The target is an alcohol dehydrogenase from Bacteroidota.

Target sequence: MIPKNATALVFDSTSKTFESKAVALEKAEEGETVVAILYTTICTSDLHTYCGRRPLDSPTILGHEIVGKIVHLPTTNTKDYTNQELALGDWVTWCVYAYEADDPMAQKGYPQKSTSLYKYGHHPFHHQELNGGFATHCVLKKGTAIFKLDPRLSLKEIAPLNCTHATIAGGIRLAGSLANQTVLIYGAGMLGLSAAAMISTLGAKQVILCDLNRERLVLAKKFGADLILDSQLTTAEKKQILLESNLSLDVVIDTTGIPAVMEEGIELLSIGGISVWIGAVFNQPPTAINAEMVVRKLVTIKGLHNYIPEDLATAIQFLTRYHTRFPFEDLVSAEFQLKDLADAFETASAGEHYRVGITPTSH

Starting minibinder: SEAEFERRKTLRKYRWYAEVGAEQVAAALAAGDLPGPAYREYYERQQRIDAAELALIDRLERDPSLSARTILRQYFLFLRRDFGY

Backbone model:
């Protein structure tokens, strides 16, 4: 039974506050799916918006790391993106955007760059649309890639799928085959741990994680990191460690977006290496690249912003198969009810949790 | 010395980042074509961060005993606090 109203916590970037609003659910249009939100996690991008490090058209319902339960389906939409049958009560996640299949960018293979893109947790709340994760319900637009989930997975493991894990799956797709490759991941936050775990299941020779935080590096060993490096080491010191370990660096994945770190990654790459840039999604000074080095080393540099639906499919397959091998559930180390969202954001902003979880109703 | 060379090289690079970054932010504010007040507030916040970054670099330059490794740590800690890394 769908209630007449959902509750949403609407963020105002000017006042930096959340306001509780009742939003009518009877306005779902043909082709739309309605979900009751089971769990949402506060992502780093939500924190950037909350803290003013990213501009936002206010007001907005934030939150895009989401898992929901279907409470309404269109009469003609009976299958998820991977052709699994959908029914009321199914657990689902979805791409953080909706797009039109005939959009020219989608036709080129870049649906996440569609000109009419509708982004969950980012699209304005001007018409009282339920389009974000910090609410009791979300209305999924026609053109949203929806994925049926295994309900035996925990909500804490699932919620980061459609942002963190899908993004890393996209980065790995850009990197190419990782079999027998040595991979250096910069940053041991949520993206870095996801990358280490996923790559370690793909036949990589060595998975190396680099961060400033020693505790994060130690934890990374439980997520498939073979070698950890302190970011305080100079580039020369890191080169020496790689040489002494007889490692040729084939792939760098940057989750930090720091120019000096991205420059170092290029310098450390071996001949034919590839650097994938993910973290550089904010205003920053230019990254200075020695073009002769790039030419002589045959380096490839690729950027990833967001992901395609196939990347989320890959992330779900990974988590379903390997969730017991990696302690992803433990990364959600604080939980709040929706009514306490402001406290949850303050807790997440302190930087002591990989993720903070939000339940829209009592567990 | 090699240590002093590495120290000065590191500080010069970080100063270049801070100065170019500050110029980009000032240009964005001066252009007057920002999409709305949220973008102006965002760039005004960036100006304050850029000023704090330059002040940090000035402070690090004034202490010749600091190693390149210590300078790198202080700079990355600043970036983590203000840029969310």
């Amino acid at each position: 039974m769908i209630p007449k109203n959902a509750t949403a916590l609407v963020f105002d970037s000017t006042s930096k506050t959340f306001e509780s609003k009742a939003v009518a659910l009877e306005k779902a249009e043909e082709g739309e799916t309605v979900v009751a939100i089971l769990y949402t996690t506060i992502c780093t991008s939500d924190l950037h918006t909350y803290c003013g490090r990213r501009p936002l058209d206010s007001p907005t319902i934030l939150g895009h790391e989401i898992v929901g339960k279907i409470v309404h389906l269109p009469t003609t939409n009976t299958k998820d993106y991977t052709n699994q049958e959908l029914a009321l009560g199914d657990w689902v996640t979805w791409c953080v955007y909706a797009y039109e299949a005939d959009d020219p960018m989608a036709q080129k293979g870049y649906p996440q760059k569609s000109t009419s893109l509708y982004k969950y947790g980012h699209h304005p709340f001007h018409h009282q649309e339920l389009n974000g994760g910090f609410a009791t319900h979300c209305v999924l637009k026609k053109g949203t890639a929806i994925f049926k989930l295994d309900p035996r997975l925990s909500l804490k493991e699932i919620a980061p799928l459609n942002c963190t894990h899908a993004t890393i799956a996209g980065g790995i797709r850009l990197a190419g085959s990782l079999a027998n490759q040595t991979v250096l991941i910069y940053g041991a936050g949520m993206l870095g741990l996801s990358a280490a775990a996923m790559i370690s299941t793909l036949g990589a020779k060595q998975v190396i994680l680099c961060d400033l935080n020693r505790e994060r590096l130690v934890l990374a060993k439980k997520f498939g990191a073979d070698l950890i490096l302190d970011s305080q080491l100079t580039t020369a010191e890191k080169k020496q460690i790689l040489l002494e370990s007889n490692l040729s660096l084939d792939v760098v994945i940057d989750t930090t977006g720091i120019p000096a770190v991205m420059e170092e990654g290029i310098e450390l790459l071996s001949i034919g290496g590839i650097s994938v840039w993910i973290g550089a999604v904010f205003n920053q000074p230019p990254t200075a690249i020695n073009a002769e080095m790039v030419v002589r080393k045959l380096v490839t540099i690729k950027g990833l912003h967001n992901y395609i639906p196939e990347d989320l499919a890959t992330a779900i397959q990974f988590l379903t198969r390997y969730h017991t091998r990696f302690p992803f559930e433990d990364l959600v180390s604080a939980e709040f009810q929706l009514k306490d969202l402001a406290d949850a954001f303050e807790t997440a902003s302190a930087g002591e949790h990989y993720r903070v979880g939000i339940t829209p109703t009592s567990h | 010395s090699e240590a002093e060379f590495e120290r000065r090289k590191t500080l010069r690079k970080y100063r270049w980042y801070a100065e170019v970054g500050a110029e980009q932010v000032a240009a964005a504010l001066a252009a007057g074509d920002l999409p709305g007040p949220a973008y102006r507030e965002y760039y005004e916040r960036q100006q304050r961060i850029d000023a704090a970054e330059l002040a940090l670099i000035d402070r690090l330059e004034r202490d010749p005993s600091l190693s390149a490794r210590t300078i790198l740590r202080q700079y990355f800690l600043f970036l983590r606090r203000d840029f969310g890394y």

Every structure here is generated by a model, and every effect on binding is predicted from those structures rather than measured.

We begin with Tyr42Phe, in the binder's second helix, and this design underperforms the starting one in silico by a wide margin. The tyrosine lies against the target's Arg53, Arg54, Pro55 and Asn283, and hydrogen bonds to the backbone of Asn283. With phenylalanine, no reliable bound arrangement emerges. The two side chains differ only by a hydroxyl, so that group seems to matter in this rather polar spot. The starting design remains our reference.

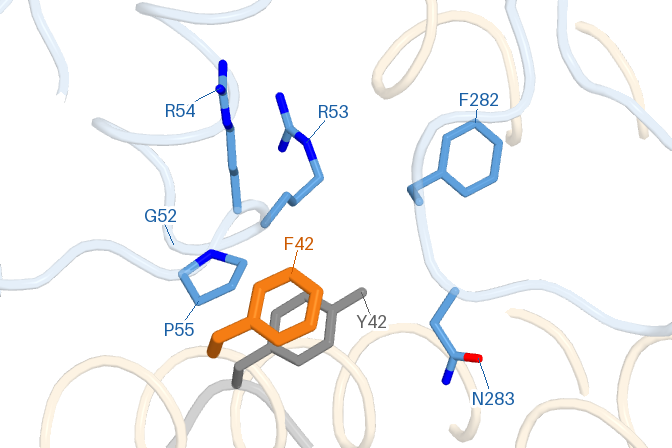
Tyr42Phe beside target residues Arg53, Arg54, Pro55 and Asn283, with the old side chain in gray, the new one in orange and the target's residues in blue. In every panel, a dashed line is a polar contact in that particular model; the discussion ignores those that don't recur across predictions.

Next comes Asp82Asn, in the third helix, which is predicted to bind more tightly. The mutation removes a negative charge while keeping nearly the same shape, and either residue only grazes the target's Arg53. Elsewhere, the binder's Tyr85 loses contact with target Thr256, and its Tyr42 loses the hydrogen bond to Asn283. These contacts don't explain the gain, and they caution us against blaming that one bond for the Tyr42Phe result. This design becomes the reference.

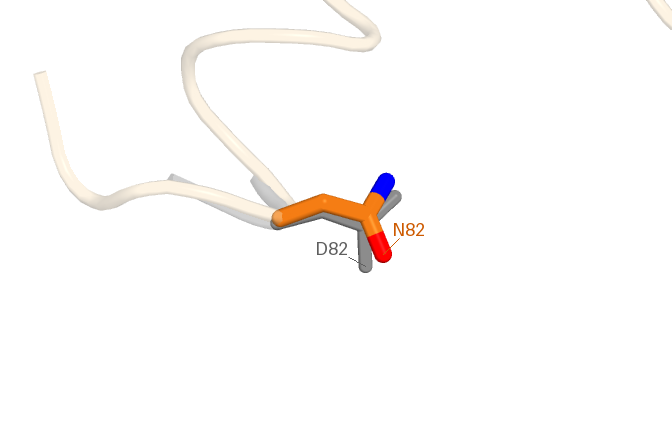
Asp82Asn, with no target residue close enough to be drawn.

Arg69Met, also in the third helix, is predicted to be harmful. The arginine rests against the target's Gln232 and forms a salt bridge with its Glu237. Methionine is long and flexible enough to keep the Gln232 contact, but it has no charge to offer the glutamate. The missing salt bridge is the likely cost, and we keep the arginine.

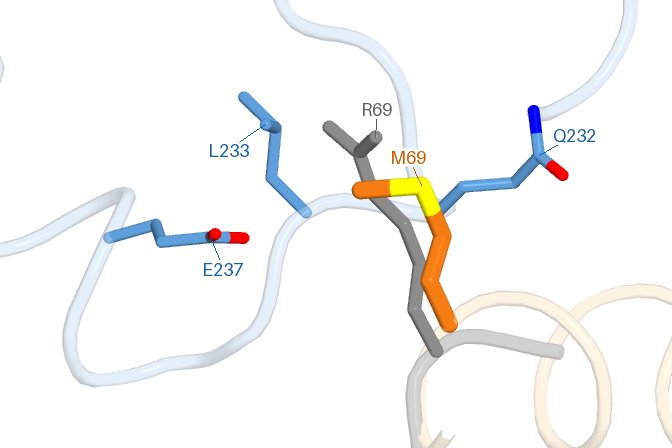
Arg69Met with target residues Gln232, Leu233 and Glu237.

Moving to the first helix, we try Val20Asn, and the design is predicted to bind more weakly. Both side chains sit against the target's Pro286, so what changes is the character of the contact. A proline ring offers a nonpolar surface that suits valine, whereas an amide placed there probably gives up water without finding a hydrogen bond partner. Valine stays.

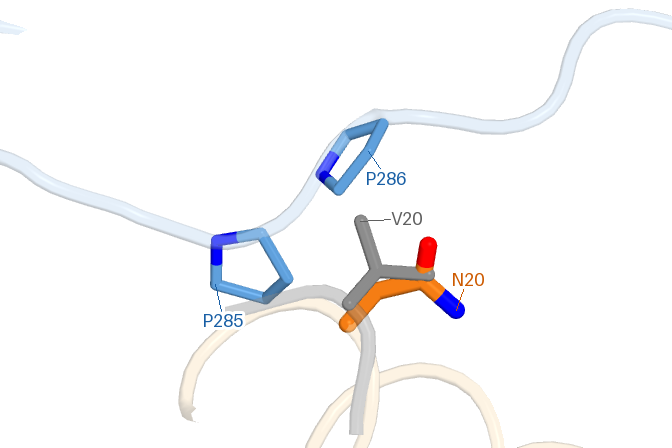
Val20Asn with target residues Pro285 and Pro286.

Back in the third helix, Arg73Ser is predicted to be harmless, scoring about level with the reference. The arginine leans on the target's Gln232, and the much smaller serine still reaches it. Unlike the binder's Arg69, this arginine has no salt bridge to lose, which may be why its length and charge are dispensable. With no gain, the mutation is not carried forward.

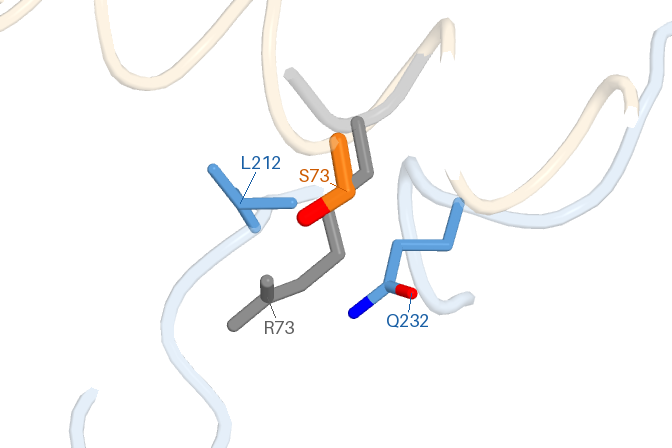
Arg73Ser with target residues Leu212 and Gln232.

Tyr14His, in the first helix, makes little difference in silico. Either ring only brushes the target's Ala260, suggesting a position at the margin of the interface. Elsewhere, binder Arg73 picks up contact with target Leu212, and binder Phe76 with target Ile258, but these bring no clear predicted benefit. The reference is unchanged.

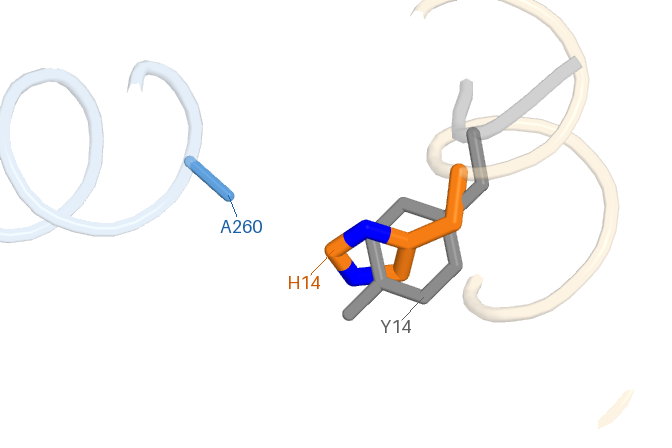
Tyr14His with target residue Ala260.

With Leu77Ile, in the third helix, predicted binding is about the same. Leucine nestles against the target's Leu212, while isoleucine, which branches closer to the backbone, makes only glancing contact. Apparently this hydrophobic contact can loosen without much cost. We stay with leucine.

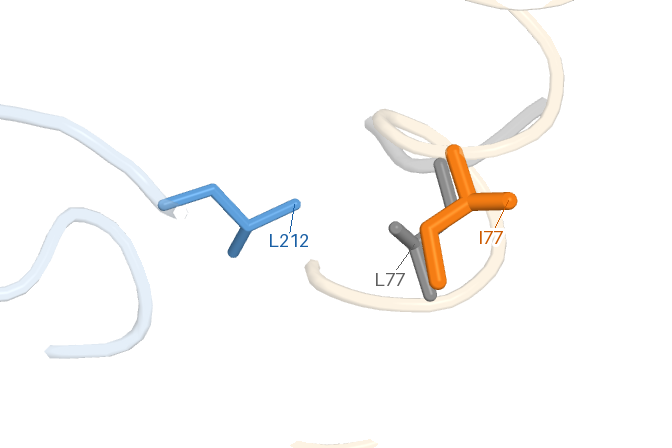
Leu77Ile with target residue Leu212.

Now consider Asp50His, in the second helix, which outperforms the reference in silico. Neither residue keeps a lasting contact with the target. The changes appear elsewhere: the binder's Ala38 now settles against target Asp57 and hydrogen bonds to it through its own backbone, while the binder's Gln24 loses a hydrogen bond to the backbone of target Gln284. The effect is presumably indirect, perhaps a small shift in how the helix sits, though the contacts can't establish the cause. We adopt this as the reference, with Asp82Asn still in place.

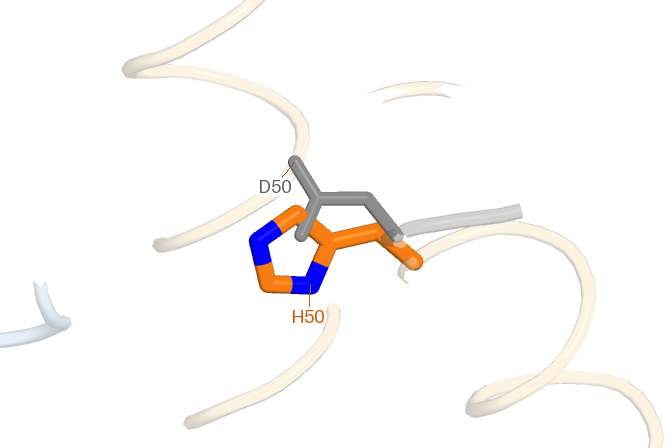
Asp50His, which has no target residue near enough to be shown.

In the same helix, Arg45Phe is predicted to weaken binding. The arginine lies against the target's Arg53, putting like charges close together, and phenylalanine keeps the contact while removing that repulsion. However, binder residues Ala38 and Tyr39 both lose their hold on target Asp57, including the backbone hydrogen bond. Binder Lys13 and Tyr14 gain contact with target Ala260, and binder Arg73 with target Leu212, but that seems not to compensate. Relieving an apparent repulsion can evidently come at a price nearby, so Arg45 remains.

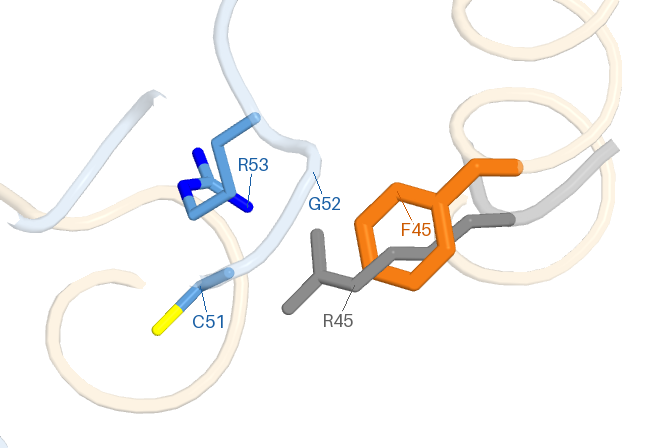
Arg45Phe with target residues Cys51, Gly52 and Arg53.

For Lys13Tyr, in the first helix, the prediction is much weaker binding. Lysine forms a salt bridge with the target's Glu263, and with tyrosine the model cannot place the binder with any certainty. We therefore have no new contacts to inspect. Losing the charge pair is a plausible cause, although the bulky ring may also fit poorly. We keep the lysine.

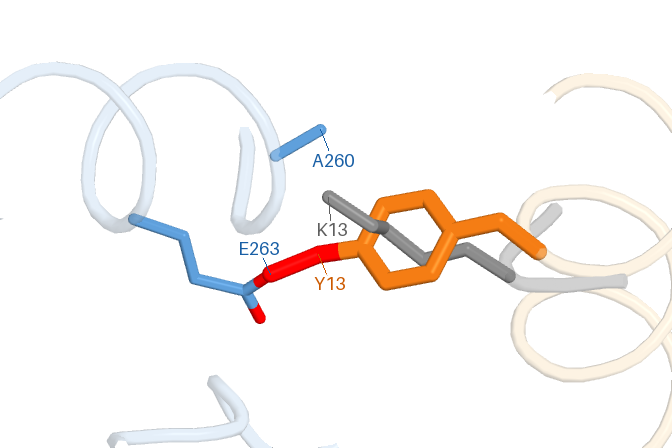
Lys13Tyr with target residues Ala260 and Glu263.

One helical turn along, Tyr17Thr is predicted to be very harmful. This tyrosine fits against the target's Pro259, Ala260, Glu263 and Pro285, and hydrogen bonds both to Glu263 and to the backbone of Ala260. The threonine design has no well-defined binding mode. Threonine has a hydroxyl too, but is probably far too short to fill the space or reach the same partners. The reference stands.

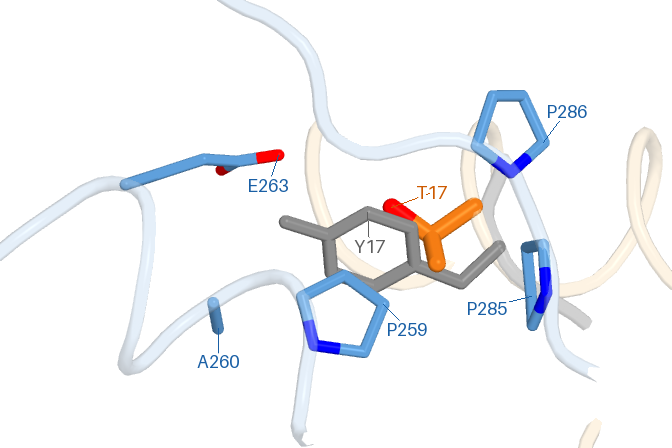
Tyr17Thr with target residues Pro259, Ala260, Glu263, Pro285 and Pro286.

At the same position, Tyr17Phe also underperforms badly in silico. The ring that lay among the target's prolines is retained, but the hydroxyl that bonded to Ala260 and Glu263 is gone, and again no dependable complex is found. Taken together, the two substitutions suggest that this site needs a hydroxyl held at the reach of an aromatic ring. Tyrosine stays.

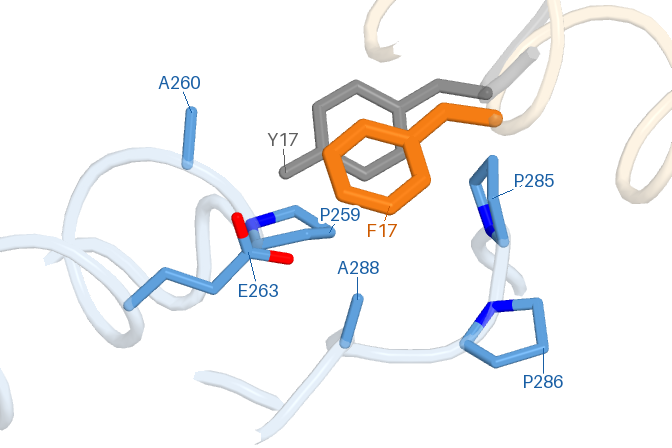
Tyr17Phe with target residues Pro259, Ala260, Glu263, Pro285, Pro286 and Ala288.

Pro35His, in the loop before the second helix, is predicted to bind more weakly. Both residues only skim the target's Asp57. Nearby, though, binder Ala38 loses its contacts with target Leu56 and Asp57, along with the backbone hydrogen bond, while binder Phe76 gains contact with target Ala260. Proline restricts the backbone, so it may help by holding this loop in a shape that presents Ala38. We retain it.

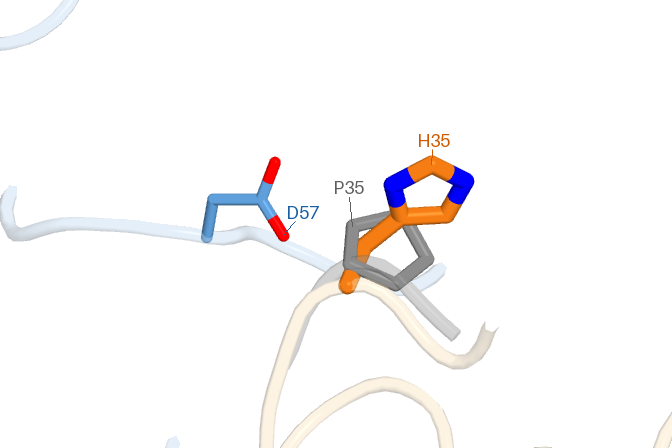
Pro35His with target residue Asp57.

Returning to the third helix, we make Leu72Arg, and the design is predicted to bind much more tightly. Leucine simply rests on the target's Thr234. Arginine keeps that contact, adds one with Gln232, hydrogen bonds to the backbones of Ser231 and Leu233, and forms a salt bridge with Glu264. Its long chain and charged tip seem well matched to this polar patch, enough to outweigh the like charge of the target's nearby Lys238. Elsewhere, binder Gln24 regains its hydrogen bond to target Gln284, binder Phe76 gains contact with target Ala260, and binder Tyr39 loses contact with target Asp57. This design becomes the reference.

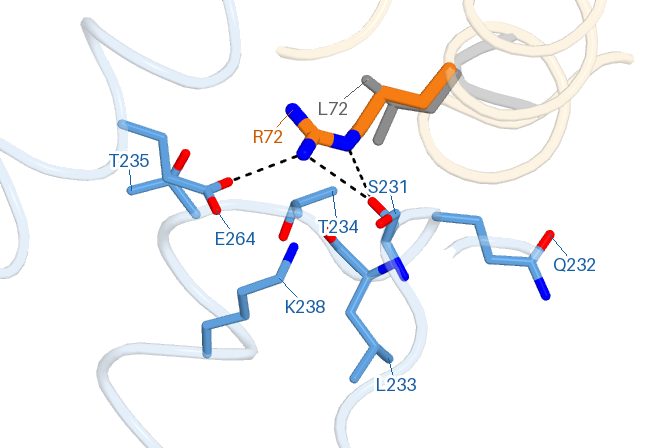
Leu72Arg with target residues Ser231, Gln232, Leu233, Thr234, Lys238 and Glu264.

That gives us the best design of the series, carrying Asp50His, Leu72Arg and Asp82Asn. It far outperforms the start in silico, and its interface is modelled with confidence.

Final sequence: SEAEFERRKTLRKYRWYAEVGAEQVAAALAAGDLPGPAYREYYERQQRIHAAELALIDRLERDPSLSARTIRRQYFLFLRRNFGY

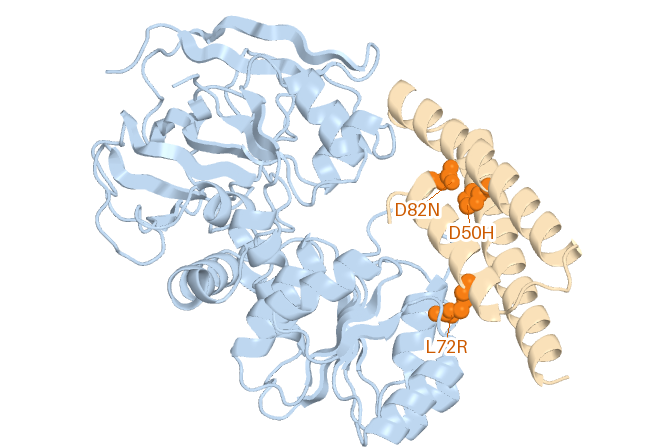
The whole final complex, with the target in pale blue, the binder in pale orange and the side chains that differ from the start as orange spheres.

So what does this target want? The predictions favor positive side chains facing its glutamates: the binder's Lys13 at Glu263, Arg69 at Glu237 and Arg72 at Glu264, where the arginine also reaches the target's backbone. They favor tyrosine, hydroxyl included, at binder positions 17 and 42, and a nonpolar residue at 20 against target Pro286. Binder Phe76 covers a hydrophobic patch around target Leu212, Ile258 and Val261, and binder Arg80 pairs with target Asp211, though neither is tested by mutation.

The predictions also prefer His50 and Asn82 to aspartate in the binder, for unclear reasons, and tolerate the substitutions tried at 14, 73 and 77. They argue against removing the tested salt bridges, trimming either key tyrosine, putting a polar amide at 20, or replacing the binder's Pro35 or Arg45 in ways that draw its Ala38 away from the target's Asp57.